# Substitutions in a minibinder against a CHRD domain-containing protein

Target, a CHRD domain-containing protein from Acetobacteraceae: MRYRSITALALGLAVSLPASAEVLHVQGQFKVEHGATNTVGGGIGGKLDTVKDTLTYHLHYRGLTGPINAIHLHGPADDGQDAGVLVPVPGPYTTKMHGVLHLTADQVKDIQDGKTYFNLHTAAHADGEARAQLMAK

Starting binder, 73 residues: VLIDDDDIDADDPDMIRLMELYAEYERNGGLSPEKEAEMRRLFHKQYPGPNPEVPPDVDFLRDLYEAFLRRRQ

Modelled complex:
């Protein structure tokens, strides 16, 4: 019958697959806003997974006027324009931290379009002391 | 630059070890499973967060390494 031959080592069967998961690099640097005059340093680097709808990020900052009250992803807005909260960033808030945000498809698109920013909120600047606009690479 | 010189304590033994592991990763295109686990633990000690299983972003590690080198010289 057909299987008298040696068991062929199967080459991996050609599997037609859809386009691979697309993972994009995003980054941004914190700049003061809303009248803050202090010198802020730091930034955020991350990976946007457009299949899993996640943003994995690593961020750091220094030079804020006080402790963080909240960190949010905001959008959609161009740099220099304010927008509402898209996703709260979970605490605890340390000056170097990482996390994962779970996103809607619309929020993934907003990040891809460069229309989102991370915003650092403090008691002195409840509307945000510093922001980092995210730009895809 | 995403990470500047003031963001780095280049005399921290944990930072030094993390940067040694990154340099080996780049030279060899990877690490043994034990060294990968060590690099992940050291990174999460430096960058704490709610998801300790998240591997370090290699692009972020490169920026960190460049700042580390600038800070030491």
């Amino acid at each position: 019958m057909r299987y008298r031959s040696i068991t062929a080592l199967a080459l991996g069967l050609a599997v037609s697959l859809p386009a691979s998961a697309e993972v994009l690099h995003v980054q941004g640097q914190f700049k003061v806003e809303h009248g803050a005059t202090n010198t802020v340093g730091g930034g955020i680097g991350g990976k946007l997974d457009t299949v899993k709808d996640t943003l994995t990020y690593h961020l750091h900052y220094r030079g804020l006027t006080g402790p963080i009250n909240a960190i949010h992803l905001h959008g959609p807005a161009d740099d220099g324009q304010d927008a509402g909260v898209l996703v709260p960033v979970p605490g605890p808030y340390t000056t170097k931290m990482h996390g994962v945000l779970h996103l809607t498809a619309d929020q993934v698109k907003d990040i891809q379009d460069g229309k989102t920013y991370f915003n650092l909120h403090t008691a002195a600047h409840a509307d945000g002391e510093a922001r980092a606009q995210l730009m895809a690479k | 630059v995403l990470i500047d010189d003031d963001d780095i304590d280049a005399d921290d033994p944990d930072m030094i070890r993390l940067m040694e592991l990154y340099a080996e990763y780049e030279r060899n295109g990877g690490l043994s499973p034990e060294k990968e686990a060590e690099m992940r633990r050291l990174f999460h000690k430096q960058y704490p967060g709610p998801n300790p299983e998240v591997p370090p972003d290699v692009d972020f590690l490169r920026d960190l390494y460049e700042a580390f080198l600038r800070r030491r010289q």

The site was a face of target strands carrying His25, Lys47, His58, His60, Lys96 and His98, with Arg62 in an adjoining loop. The binder met it with its N-terminal loop, helices 2 and 3, and the loop between them. All structures and binding outcomes here were computed, and none was measured. Each mutant was compared with the working design, the best up to that point.

## P50V + D59S

Against the starting design, P50V + D59S was at a large predicted disadvantage, with no reliable pose. Binder Pro50 had only grazed the target, whereas Asp59 had hydrogen-bonded to target His25 and formed a salt bridge with target Lys47. Serine's lack of charge was a plausible cause, though neither substitution was tested alone.

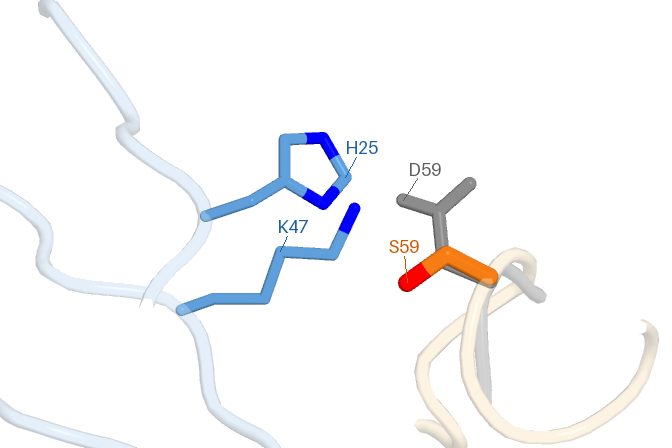
D59S laid onto the earlier pose near target His25 and Lys47, with the old side chain gray, the new one orange and target residues blue. Here and below, any dashes link polar atoms that lie close in one sampled model; a bond that most other predictions lack is treated as absent in the text.

## Q46F + N51P

With Q46F + N51P, the binder was predicted to hold the target far less firmly, and could not be placed with confidence. Binder Gln46 had brushed target Lys96, while Asn51 had made a backbone hydrogen bond to target His98 and rested against Val100. Proline may have distorted this loop, but phenylalanine could share the blame.

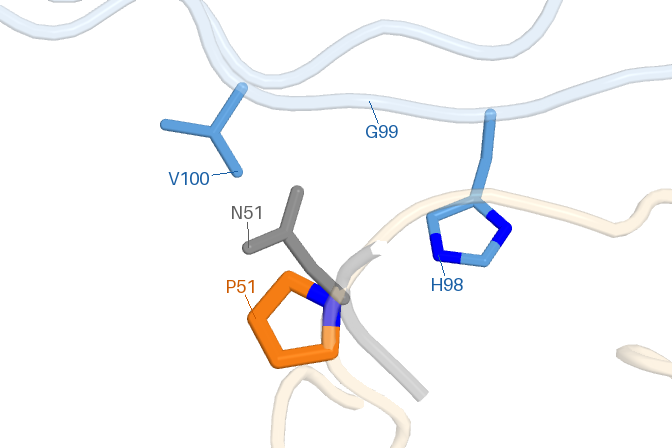
N51P laid onto the earlier pose near target His98, Gly99 and Val100.

## Y47E + P50N

Under Y47E + P50N, predicted affinity fell steeply and the pose became uncertain. Binder Tyr47 had lain against target Lys96 and Met97, with a backbone hydrogen bond to His98. Glutamate removed its aromatic surface, while replacing the lightly contacting Pro50 may have loosened the loop.

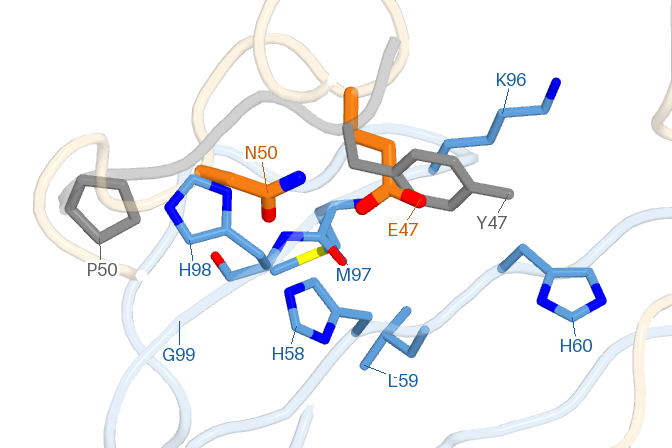
Y47E + P50N laid onto the earlier pose near target Lys96, Met97 and His98.

## Q46M + D59N

Swapping in Q46M + D59N left a weaker predicted binder without a dependable pose. Methionine replaced a glutamine at the margin of the interface. Asparagine kept the shape of binder Asp59 but not the charge that had paired with target Lys47, a possible source of the loss.

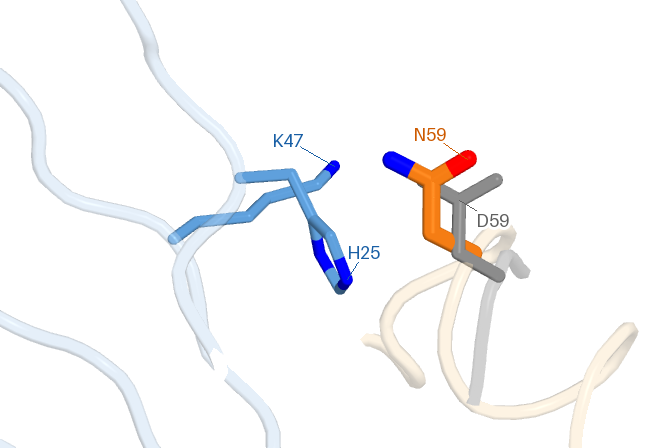
D59N near target His25 and Lys47.

## N51Q

N51Q rendered the binder far less potent in predicted binding, and no convincing pose emerged. Glutamine could in principle keep the backbone bond to target His98, so its extra length may have suited the loop, or the space beside target Val100, poorly.

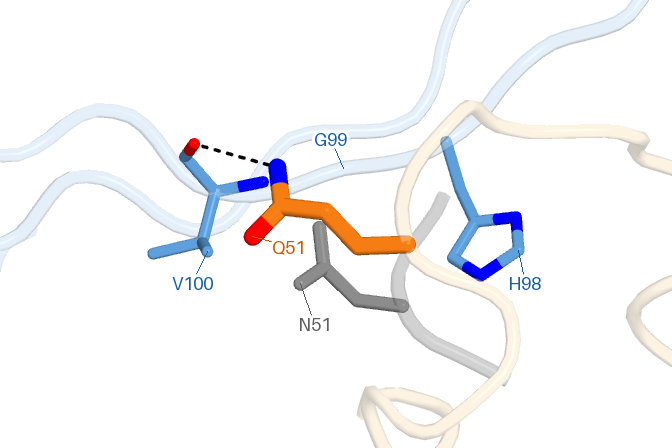
N51Q near target His98, Gly99 and Val100.

## L2T

L2T gave the working design a large predicted advantage over the mutant, whose placement was unresolved. Binder Leu2 had packed against target Gly43 and Ile44 and made a backbone hydrogen bond to His60. Glycine leaves a strand's surface exposed, and the shorter, β-branched threonine probably could not cover it.

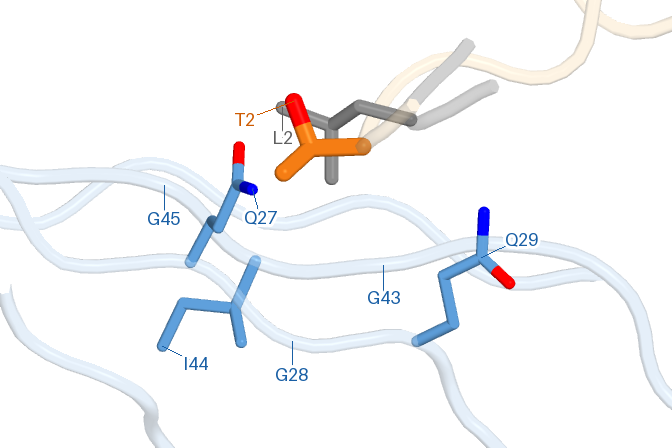
L2T near target Gly43 and Ile44.

## D7L + V58I

With D7L + V58I, the modelled binder held the target more firmly, and this mutant became the working design. Binder Leu7 gave up aspartate's hydrogen bond to target His60 and salt bridge to Arg62, but packed against both and kept the backbone bond to Lys96. Binder position 58 made no persistent contact before or after.

Elsewhere, binder Tyr47 gained packing and a hydrogen bond with target His60, and binder Val54 settled against target His98, while binder Asp59 lost its hydrogen bond to target His25. Neither substitution could be credited alone.

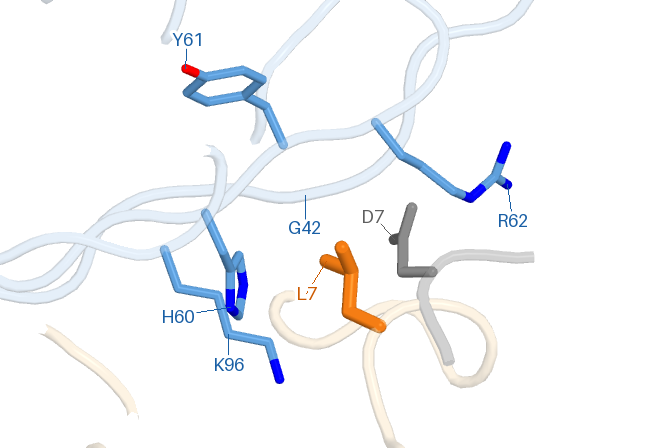
D7L near target His60, Arg62 and Lys96.

## V54L + F60R

Under V54L + F60R, computed affinity dropped sharply, leaving no trustworthy pose. Binder Val54 had touched target Thr56 and His98, and binder Phe60 had rested on target His58. Either crowding by leucine or the exchange of a ring for a flexible cation could have disrupted this packing.

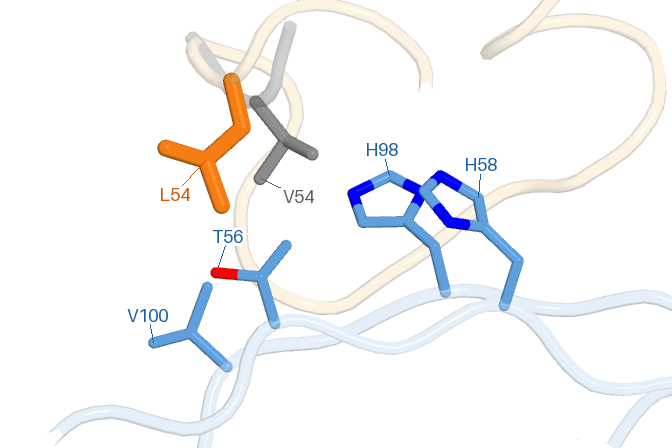
V54L laid onto the earlier pose near target Thr56 and His98.

## L7D + Q46E

Swapping in L7D + Q46E produced a stronger predicted binder, which was carried forward with Ile58 retained. Binder Asp7 recovered its hydrogen bond to target His60 and salt bridge to Arg62, while binder Tyr47 lost its His60 contacts. Where glutamine had scarcely reached target Lys96, binder Glu46 packed against it and formed a salt bridge. Pairing acids with both basic residues probably helped, though their shares were not separated.

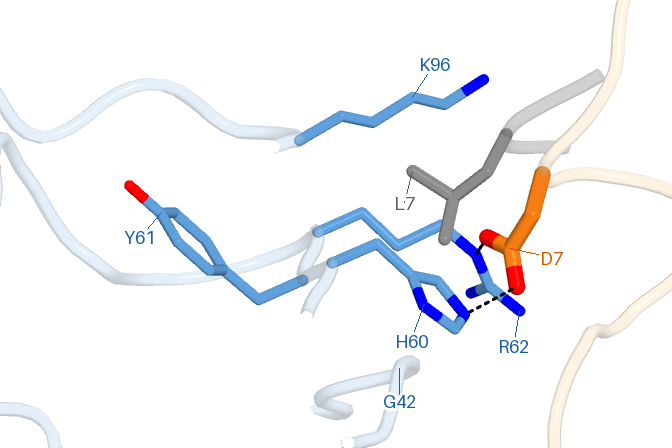
L7D near target His60, Arg62 and Lys96.

## F43L + D59N

F43L + D59N rendered predicted binding much weaker. Binder Leu43 still touched target His58, as phenylalanine had. Binder Asn59 stayed against target His25 but lost the salt bridge to Lys47, as did binder Asp57. Binder Tyr47 and Val54 also lost packing on target Leu59 and Thr56, respectively. Every mutant that neutralized Asp59 had fared worse, suggesting that its charge mattered, although each carried a second substitution.

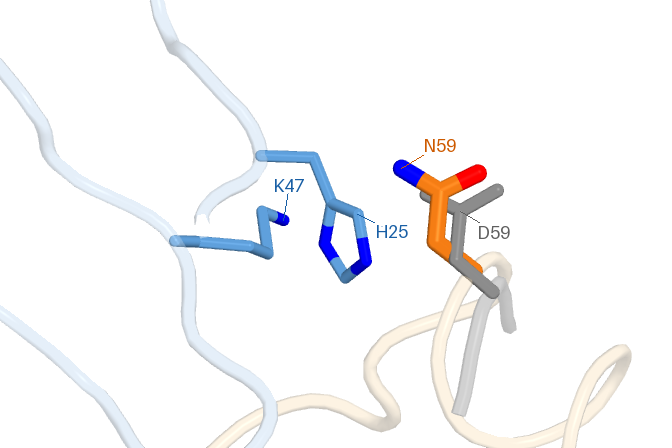
D59N near target His25 and Lys47.

## L2V + D7E

L2V + D7E trailed the working design widely in predicted binding and had no credible pose. Like threonine, valine was shorter than binder Leu2 and β-branched, and probably covered target Gln27, Gly43 and Ile44 poorly. Glutamate kept the charge of binder Asp7 but may have overreached target His60 and Arg62.

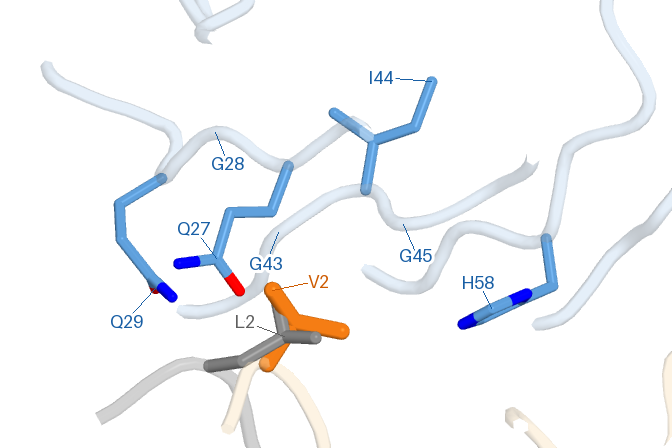
L2V near target Gln27, Gly43 and Ile44.

## D6M + D7W

With D6M + D7W, the binder's predicted hold was far weaker and its position uncertain. Both replaced acids had lain near target Arg62, Asp6 loosely and Asp7 in a salt bridge. Since Leu7 had been tolerated, tryptophan's bulk or the loss of both charges together was a likelier cause than the loss of that bridge alone.

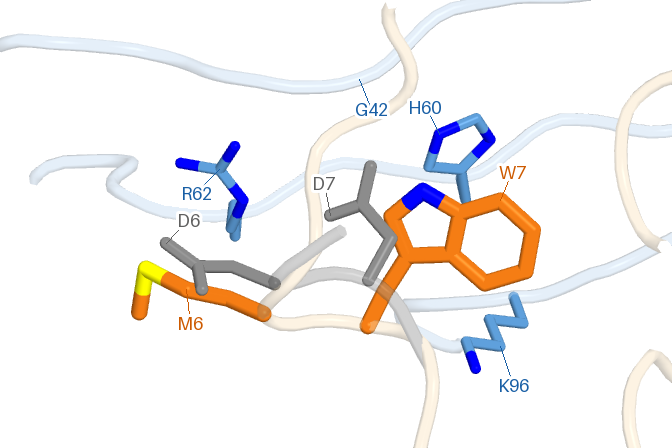
D6M + D7W laid onto the earlier pose near target His60 and Arg62.

## A37R

Under A37R, predicted affinity barely moved, and the substitution was not kept. Neither alanine nor arginine at this position in binder helix 2 made lasting contact with the target.

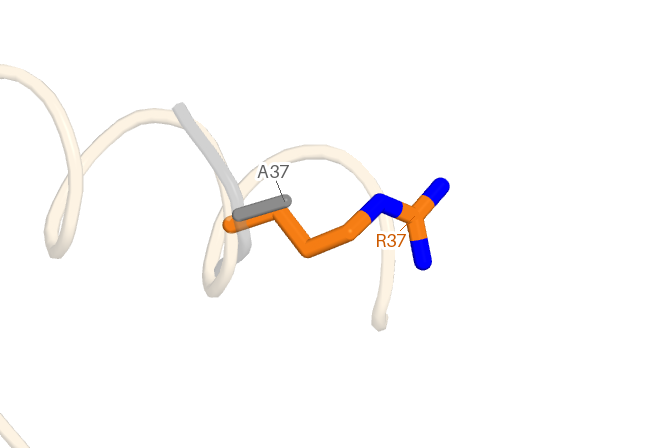
A37R, with no target residue close enough to be drawn.

## I3F

Swapping in I3F left a stronger predicted binder, the new working design. Binder Phe3 packed against target His60, as isoleucine had, and its flat ring may have matched the imidazole better. The contacts alone did not explain the gain, since binder Asp7 lost its hydrogen bonds to target His60 and Lys96, and binder Tyr47 left target Met97.

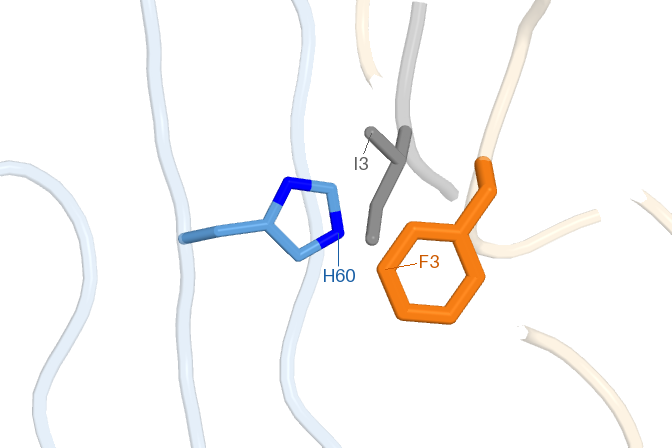
I3F near target His60.

## V54K + F60W

V54K + F60W rendered the binder far less potent in predicted binding, with no settled pose. Binder Val54 had rested on target Thr56, and binder Phe60 on target Gly45 and His58. As with V54L + F60R, longer side chains may not have fitted, but the two positions were never varied separately.

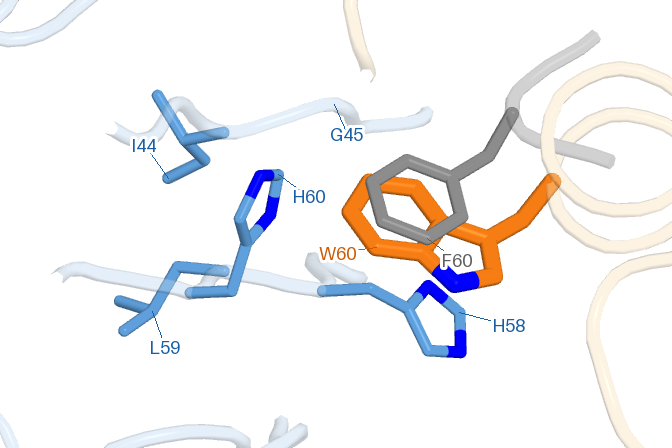
F60W near target Gly45 and His58.

## D63K

Between D63K and the working design, the predicted advantage went to the working design. Binder Lys63 packed against and hydrogen-bonded to target Gln27, which aspartate had only grazed, and binder Asp59 gained a salt bridge to target Lys137. However, Lys63 and the binder's own Arg62 both lay near that positive lysine, while target Lys47 lost its salt bridge with binder Asp57 and its packing with Asp59. Repulsion and these losses probably outweighed the gains.

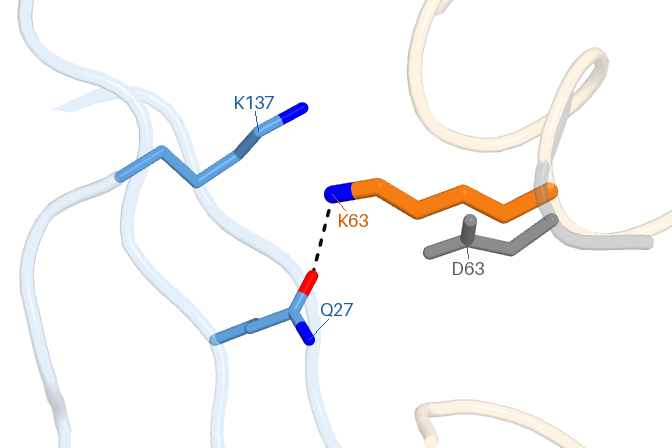
D63K near target Gln27 and Lys137.

## What this target wants from a binder

The best design combined I3F + Q46E + V58I, with Asp7 restored. It was predicted to bind far better than the start, through a confidently modelled interface.

Final binder: VLFDDDDIDADDPDMIRLMELYAEYERNGGLSPEKEAEMRRLFHKEYPGPNPEVPPDIDFLRDLYEAFLRRRQ

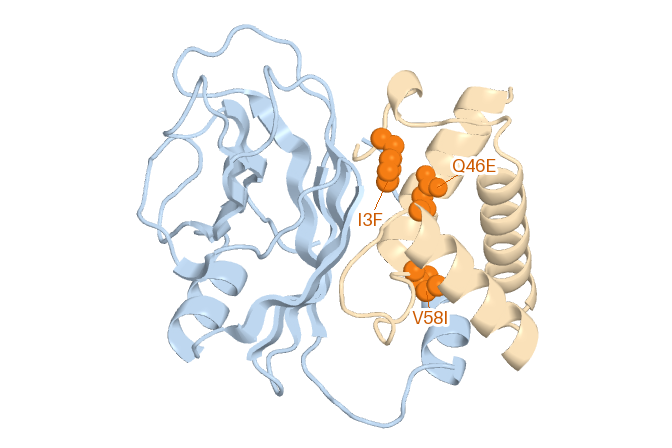
The final complex, with the target pale blue, the binder pale orange and side chains that differ from the start as orange spheres.

The predictions favored acids facing the target's basic residues: binder Asp4, Asp6 and Asp7 at target Arg62, binder Glu46 at target Lys96, and binder Asp57 and Asp59 at target Lys47. Position 7 also accepted leucine.

Along the strands, they favored close-fitting nonpolar and aromatic side chains: binder Leu2 over target Gly43 and Ile44, binder Phe3 against target His60, binder Val54 on target Thr56, and binder Phe43, Tyr47 and Phe60 around target His58. The binder loop from Tyr47 to Asn51 supplied backbone hydrogen bonds to target His98 and fared best unchanged.

Single substitutions argued against threonine at binder position 2, glutamine at 51 and lysine at 63. Paired substitutions cautioned, less conclusively, against neutralizing Asp59 or lengthening the side chains at 7, 54 and 60.